Interviewer: The target is a nucleotidyltransferase domain-containing protein from Chloroflexota.

Target sequence: MDSQTQPAVLAESEVALAAARERKQMLEQELDRFVKILVEQENPELILIFGSLVTGEIHEWSDIDLVVVQETELPFMKRLHHLRGLLQPQVGVDLLCYTPDEFDQMARERIFFKHEILGKGVVVYERGNPTMAGLRAGRLAHSRTRTH

Starting binder: KEKKKKKKKKRFKEMAKEMKEYLRDRIKRFPGLNEEEKEELEKIIEKLIEELEKFIEKNYGSKNAFPKAQERFLIIMRKIRPEAHKRLKRRRLQ

Backbone model:
Amino acid sequence: MDSQTQPAVLAESEVALAAARERKQMLEQELDRFVKILVEQENPELILIFGSLVTGEIHEWSDIDLVVVQETELPFMKRLHHLRGLLQPQVGVDLLCYTPDEFDQMARERIFFKHEILGKGVVVYERGNPTMAGLRAGRLAHSRTRTH
Amino acid sequence: KEKKKKKKKKRFKEMAKEMKEYLRDRIKRFPGLNEEEKEELEKIIEKLIEELEKFIEKNYGSKNAFPKAQERFLIIMRKIRPEAHKRLKRRRLQ
């Protein structure tokens, strides 16, 4: 089984890499669709992503991790149901929605939020920012938001 | 005074119930998992949700209760995918 196992393992690795590349393209297309819908229908102040799309560790099961910052009178969990209904995701999505005040408070006070969202996240849309045309390449975790 | 506190407690308990339902639905809809794998995931997540509910019961009156609960929910929600992927990888190797 020894020499036959090595060729099969290599072929499986190449299949996994191809699947990851296809998944990345699918996730990027869905993200573009989400951002367009959110900007058009929700008037968000900020949209950011984190997780595998940012780290580059894409697997065939990878999902979108999305944070939307917008004014809303909805309770926290009702926001998530509302946005999922609006976006009707065709891939897995971990979706969070904060008001600007909540986002600012989480950013100041919660270590996990600072580290995982701000430290590793990328801003893909910011209202009123003239540099937002290239924002998908921009980073909220860039030098301005990174401590240290 | 006591009525305001009971209303706030009730609202926090309802939020915890909604968080639990959301997380369960996230597992039920997770692509590729079979029913046994979903049940295993729900057991792990349920334990974490119970800890969140205890936190809320103890802390619903505090100024920072909402941010803390939201952060705990975020942490729990982010555990679903790694646990699901672990099970998908295990089954693929079989």
């Amino acid at each position: 089984m020894d020499s036959q196992t090595q060729p099969a393992v290599l072929a499986e690795s190449e299949v996994a890499l191809a699947a990851a590349r296809e998944r990345k393209q699918m996730l990027e297309q869905e993200l573009d669709r989400f951002v367009k819908i959110l900007v058009e229908q929700e008037n968000p102040e900020l949209i950011l992503i984190f997780g595998s799309l940012v780290t580059g560790e894409i697997h065939e099961w990878s999902d979108i991790d999305l944070v939307v910052v917008q004014e809303t009178e909805l309770p926290f969990m009702k926001r998530l149901h509302h946005l999922r209904g609006l976006l009707q995701p065709q891939v897995g999505v971990d979706l969070l929605c904060y008001t600007p005040d909540e986002f600012d408070q989480m950013a100041r006070e919660r270590i996990f939020f600072k580290h995982e969202i701000l430290g590793k996240g990328v801003v893909v849309y910011e209202r009123g920012n003239p540099t937002m045309a290239g924002l998908r390449a921009g980073r909220l975790a860039h030098s301005r938001t990174r401590t240290h | 005074k006591e009525k305001k506190k009971k209303k706030k407690k009730k609202r926090f308990k309802e939020m915890a119930k909604e968080m639990k339902e959301y997380l369960r639905d996230r597992i039920k809809r997770f692509p590729g998992l079979n029913e046994e794998e979903k049940e295993e995931l729900e057991k792990i997540i349920e334990k974490l949700i119970e800890e969140l509910e205890k936190f809320i019961e103890k802390n619903y009156g505090s100024k920072n209760a909402f941010p803390k609960a939201q952060e705990r929910f975020l942490i729990i929600m982010r555990k679903i995918r790694p646990e699901a992927h672990k099970r998908l990888k295990r089954r693929r190797l079989q």

Every structure and binding effect here is a computed prediction, not a measurement.

Is changing the binder by E18→L/R81→K neutral as far as binding goes?

Designer: Yes, it's predicted to be about neutral. L18 still rests against target M77 but loses the salt bridge to target K78. K81 keeps the positive charge and the bridges to target D63, D65 and D94. The starting binder remains the template, the best design so far.

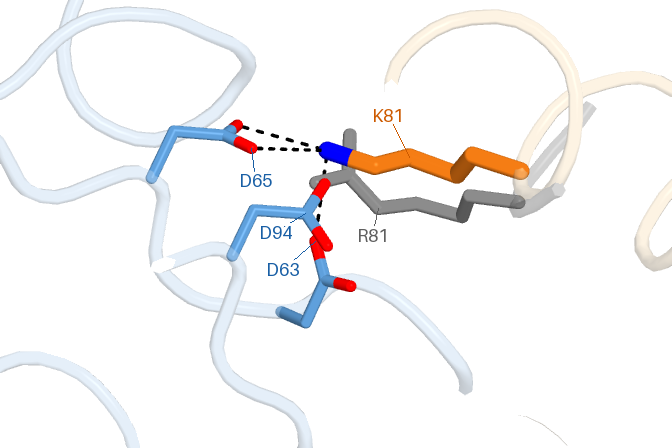
Binder R81→K, with the old side chain gray, the new one orange, and target D63, D65 and D94 blue. Here and below, any dashes link polar atoms that lie close in one sampled model; some don't hold up in repeat predictions, and the text doesn't count them.

Interviewer: Is the interaction likely to be reinforced by M77→F/R92→Y?

Designer: No, likely badly undermined. Y92 stays against target W61 but lacks the charge to pair with target E60. Binder F77 still touches target D94 and L96, while nearby binder F73 and L74 lose hydrophobic contacts, so the rigid ring may disturb its neighbors.

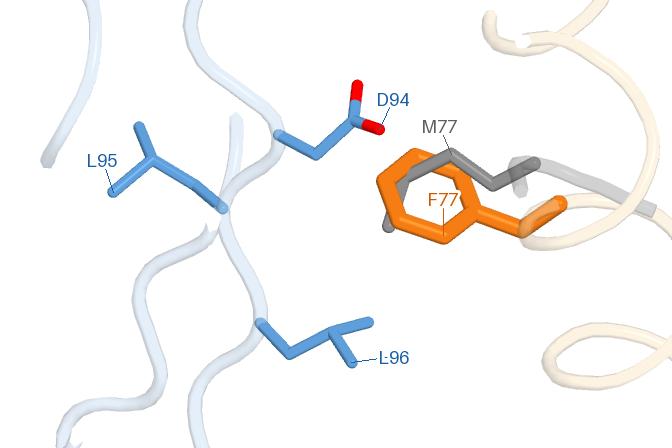
Binder M77→F beside target D94, L95 and L96.

Interviewer: What's Y22→M/R81→K likely to do to binding?

Designer: Likely diminish it. Binder Y22 lies across the target's M77, L80 and R84, whereas methionine reaches only M77. K81 also loses its bridge to target D63 this time. Since the first candidate tolerates that lysine, I suspect M22, though neither change appears alone.

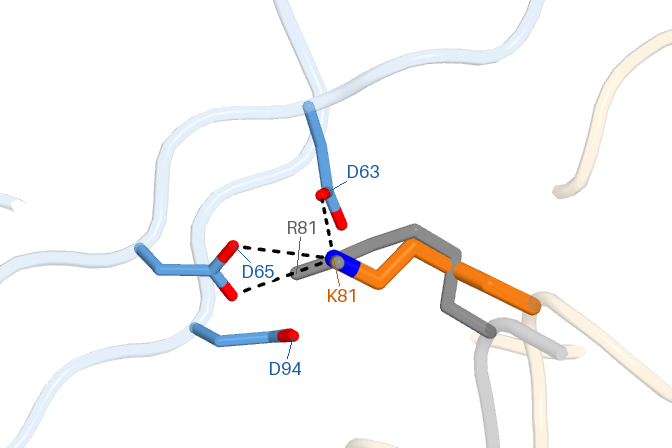
Binder R81→K facing target D63, D65 and D94.

Interviewer: Would you keep the E71→R/M77→K candidate or drop it?

Designer: Drop it; predicted binding suffers. Binder E71 pairs with target R110 and hydrogen-bonds to the target backbone at F112 and F113. Arginine gives that up and sets positive charge beside positive charge. K77 gains a salt bridge to target D94, but the pair still comes out behind.

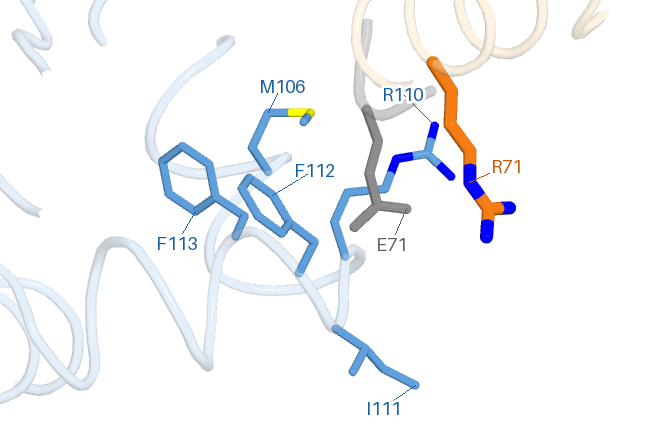
Binder E71→R near target R110, F112 and F113.

Interviewer: Does P67→I/M77→Q reduce how well the binder holds onto the target?

Designer: No, the modeled hold becomes firmer, and this is the new template. I67 keeps proline's contacts with target Q105 and R110 and extends to E102 and M106, while binder N64 gains a hydrogen bond to target E109. Q77 keeps target D94 but leaves L96. Isoleucine's wider coverage of the target helix is a plausible cause, though glutamine may contribute.

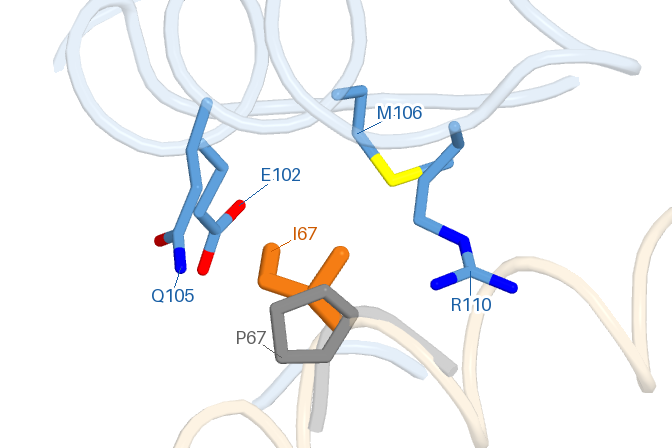
Binder P67→I against target E102, Q105, M106 and R110.

Interviewer: Is Q70→H/E71→K neutral for binding?

Designer: No, it's predicted to be strongly detrimental. H70 adds a hydrogen bond to target Y98, but K71 turns the salt bridge with target R110 into a meeting of like charges. Binder N64 also loses its bonds to target Q105 and E109. Charge reversal at position 71 again looks the likelier culprit.

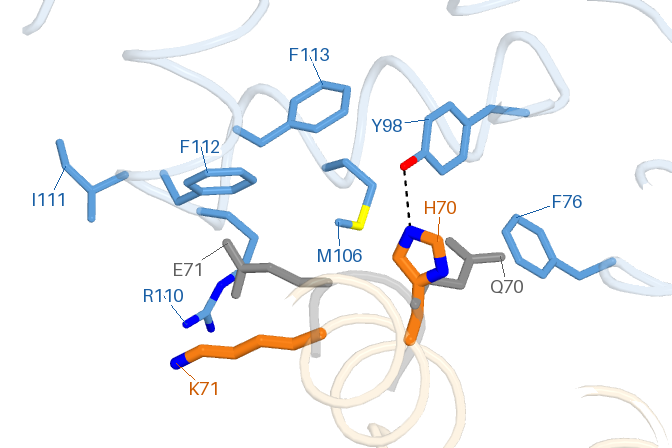
Binder Q70→H/E71→K among target F76, Y98, M106 and R110.

Interviewer: Is E18→R/N64→M likely to reinforce the interaction?

Designer: No, it's likely left much as is. R18 still touches target M77, although it now faces target K78 with a like charge. M64 trades hydrogen bonds to target Q105 and E109 for simple contact with E109. The original polar interactions seem dispensable, but the template stays.

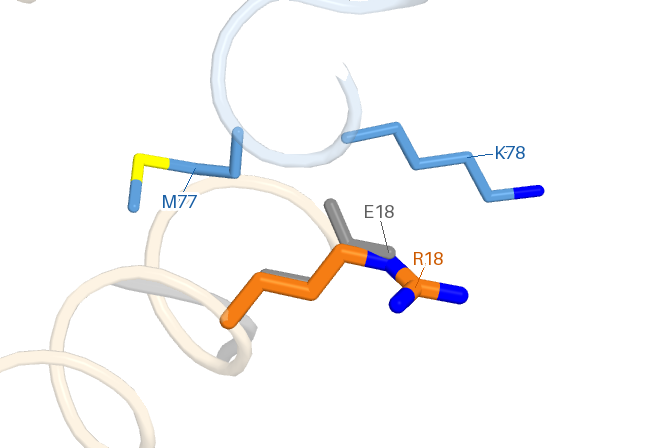
Binder E18→R beside target M77 and K78.

Interviewer: What's the likely effect of Y22→W/G32→R on binding?

Designer: It likely enhances it, so both changes enter the template. Tryptophan's larger ring covers the target's M77, L80 and R84 and adds H81. In a binder loop where glycine makes no lasting contact, R32 pairs with target E60 and leans on W61. Binder D25 and R26 also gain salt bridges, to target R84 and D63 respectively. Either change could carry the benefit.

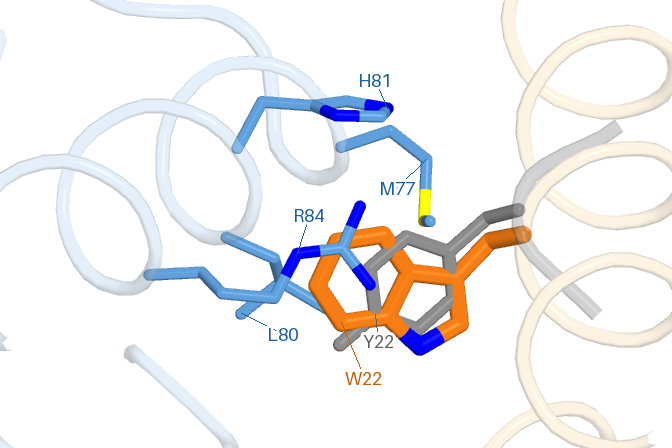
Binder Y22→W across target M77, L80, H81 and R84.

Interviewer: Would you keep or drop E18→Y/Q70→W?

Designer: Drop it; computed binding suffers badly. Binder Q70 sits against target F76 and Y98 and hydrogen-bonds to E102. W70 keeps F76 but otherwise meets the target's M77, L80 and L96, and the whole binder shifts. Binder M19 and W22 come off target M77, which Y18 only grazes, and the bridge to target K78 goes. Tryptophan may be too bulky for position 70.

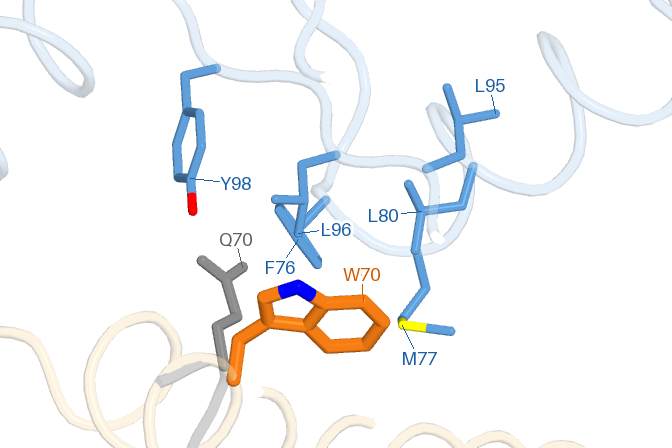
Binder Q70→W near target F76, M77, L80, L96 and Y98, with the old binder overlaid on the new pose.

Interviewer: Does W22→D/L88→M loosen the binder's hold?

Designer: No, the predicted hold is essentially unaffected, and the template stands. Of tryptophan's partners, D22 retains only target M77. M88 stays on target W61, where binder H85 and K89 gain contacts. Those might compensate, but the contacts don't really explain why losing the ring costs so little here when the M22 candidate falls behind.

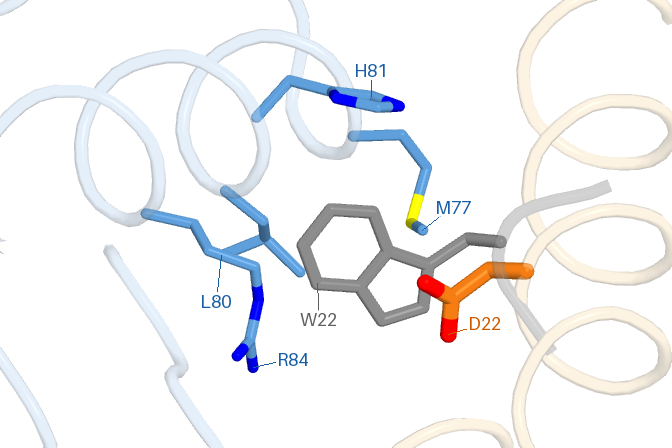
Binder W22→D beside target M77, L80, H81 and R84.

Interviewer: As far as binding goes, is R26→F/E71→P neutral?

Designer: No, it's expected to be very detrimental. F26 abandons the salt bridges to target D63 and D94 and finds no stable partner. P71 touches target M106 but loses R110, and proline can also distort a helix. Charge pairs vanish at separate sites, so I can't divide the blame.

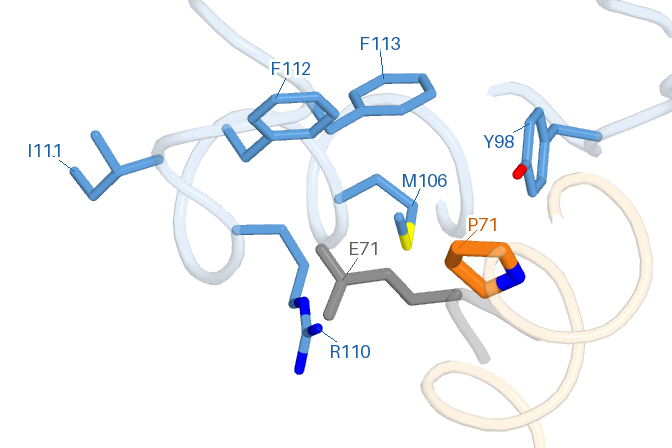
Binder E71→P near target M106, R110, F112 and F113.

Interviewer: Is the interaction likely to be strengthened by R32→A/E71→R?

Designer: No, likely undermined. Alanine is too short to keep the loop's contacts with target E60 and W61. R71 still lies against target M106 and R110, but the salt bridge is gone. That suggests filling the space can't replace the negative charge, although the loop's loss may matter too.

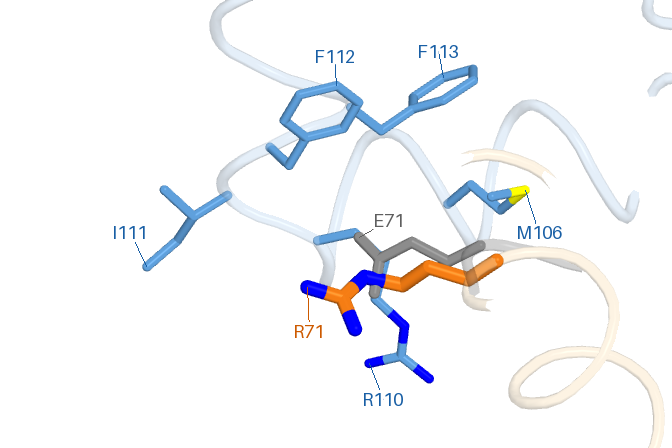
Binder E71→R beside target M106, R110 and F112.

Interviewer: What's Q70→L/L74→M likely to do?

Designer: Likely enhance binding, and it becomes the template. L70 gives up a hydrogen bond to target E102 but adds M106 to its contacts with F76 and Y98. Flexible M74 retains target L96, F112 and I117 and also reaches F113. Together they appear to fit this largely hydrophobic surface more fully.

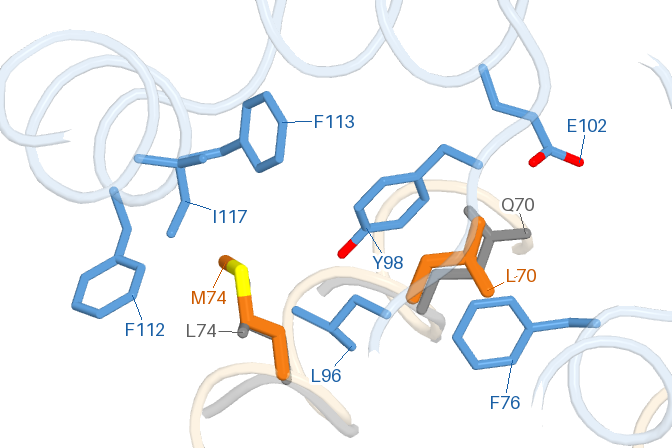
Binder Q70→L/L74→M among target F76, L96, Y98, F112, F113 and I117.

Interviewer: Is L70→W/F73→W a candidate to keep or drop?

Designer: Drop it; modeled binding falls sharply. W70 loses target Y98 and M106 while picking up E102, W73 loses target L96, and binder M19 parts from target F76. Both candidates with tryptophan at 70 fare very poorly, which suggests that shape matters more here than hydrophobic bulk.

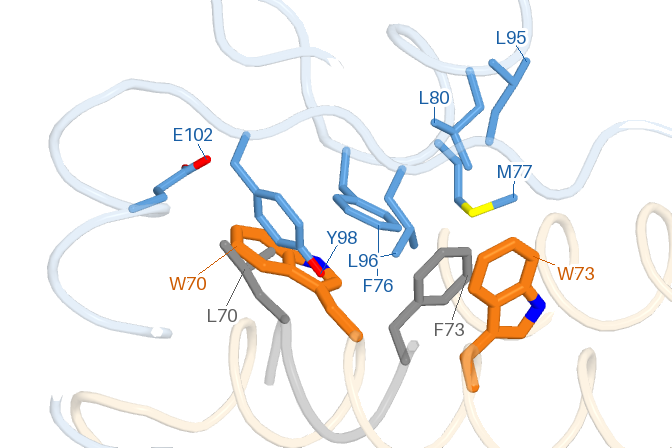
Binder L70→W/F73→W against target F76, M77, L80, L96, Y98 and E102.

Interviewer: Does R29→M/Q77→Y reduce the hold on the target?

Designer: Yes, the predicted hold is reduced. M29 removes a like charge near target R84 but now only brushes that residue. Y77 still meets target D94, without glutamine's hydrogen bond to the backbone of target L95. Taken with the F77 candidate, this hints that rings suit binder position 77 poorly.

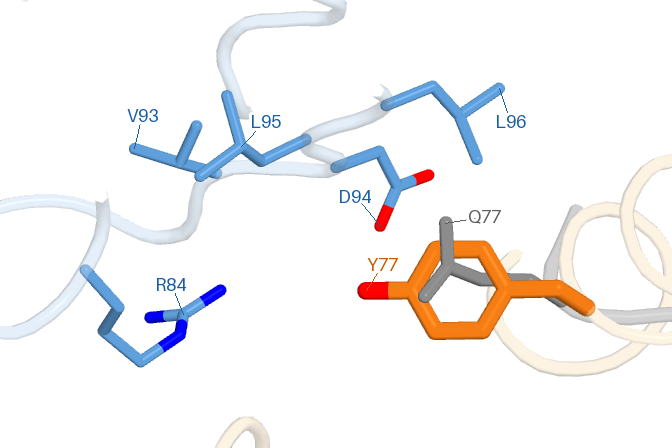
Binder Q77→Y near target D94, L95 and L96.

Interviewer: Is I67→M/R81→P a neutral pair of changes?

Designer: No, it's computed to be detrimental. M67 loses contact with target R110. P81 forfeits arginine's salt bridges to target D63, D65 and D94 and puts proline inside a helix. Taking a positive partner from that acidic cluster is a plausible cost.

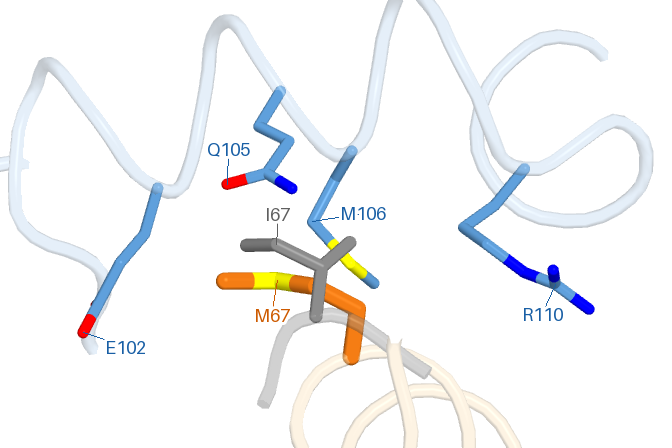
Binder I67→M beside target E102, Q105, M106 and R110.

Interviewer: Would I67→E/R78→K be likely to reinforce the interaction?

Designer: No, it would likely undermine it. E67 keeps target Q105 and M106 but loses E102 and R110, perhaps because its charge is unwelcome near E102. Binder K78 stays on target F50 and gains F112, but loses the salt bridge to target E116. Either loss could matter.

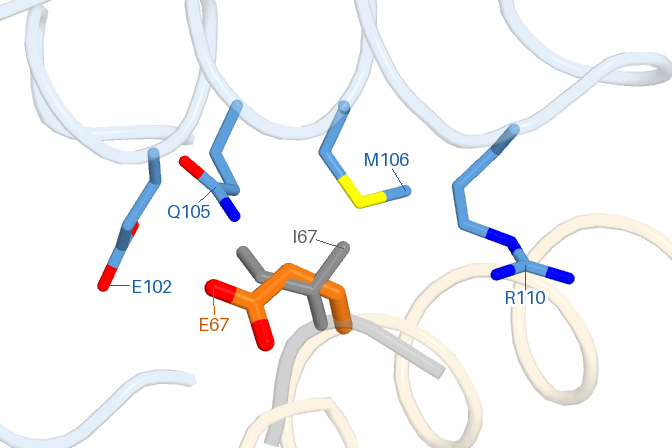
Binder I67→E facing target E102, Q105, M106 and R110.

Interviewer: What's E18→A/I75→L likely to do to binding?

Designer: Likely little or nothing, so the template stays. A18 still contacts target M77, without the bridge to K78, and L75 slips away from target F112. Neither lost interaction seems essential.

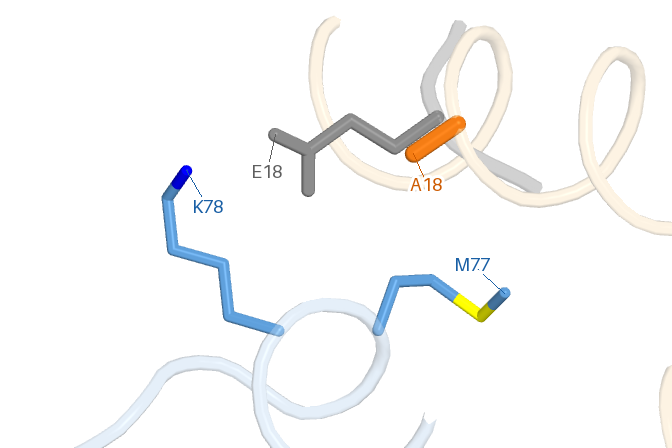
Binder E18→A next to target M77 and K78.

Interviewer: Which design comes out best overall?

Designer: The template carrying Y22→W/G32→R/P67→I/Q70→L/L74→M/M77→Q. It's predicted to bind far better than the starting binder, with a confidently modeled interface.

Final sequence: KEKKKKKKKKRFKEMAKEMKEWLRDRIKRFPRLNEEEKEELEKIIEKLIEELEKFIEKNYGSKNAFIKALERFMIIQRKIRPEAHKRLKRRRLQ

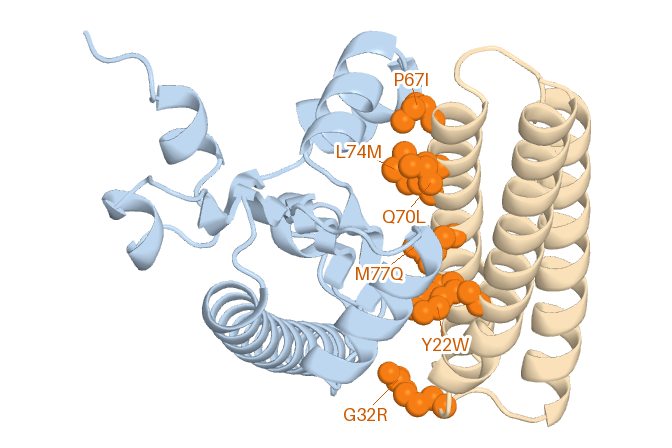
The final complex, with the target pale blue, the binder pale orange, and side chains that differ from the start as orange spheres.

Interviewer: What does this target want from a binder?

Designer: The predictions favor a well-fitted hydrophobic face on the binder's third helix: isoleucine at 67 against target M106, leucine at 70 against target F76 and Y98, phenylalanine at 73 against target L80 and L96, and methionine at 74 against target F112 and F113.

Around that face they favor complementary charges: glutamate at binder 71 for target R110, and positive side chains at binder 26 and 81 for the target's D63, D65 and D94 cluster, at 78 for target E116, and at 32 and 92 for target E60. Glutamine at binder 77 offers a hydrogen bond to the target backbone. Tryptophan at binder 22 makes broad contact but seems replaceable, and position 18 is tolerant.

Because the changes come in pairs, these preferences are inferences. On the binder, the predictions argue against positive charge at 71, tryptophan at 70, aromatic rings at 77, and proline at 71 or 81.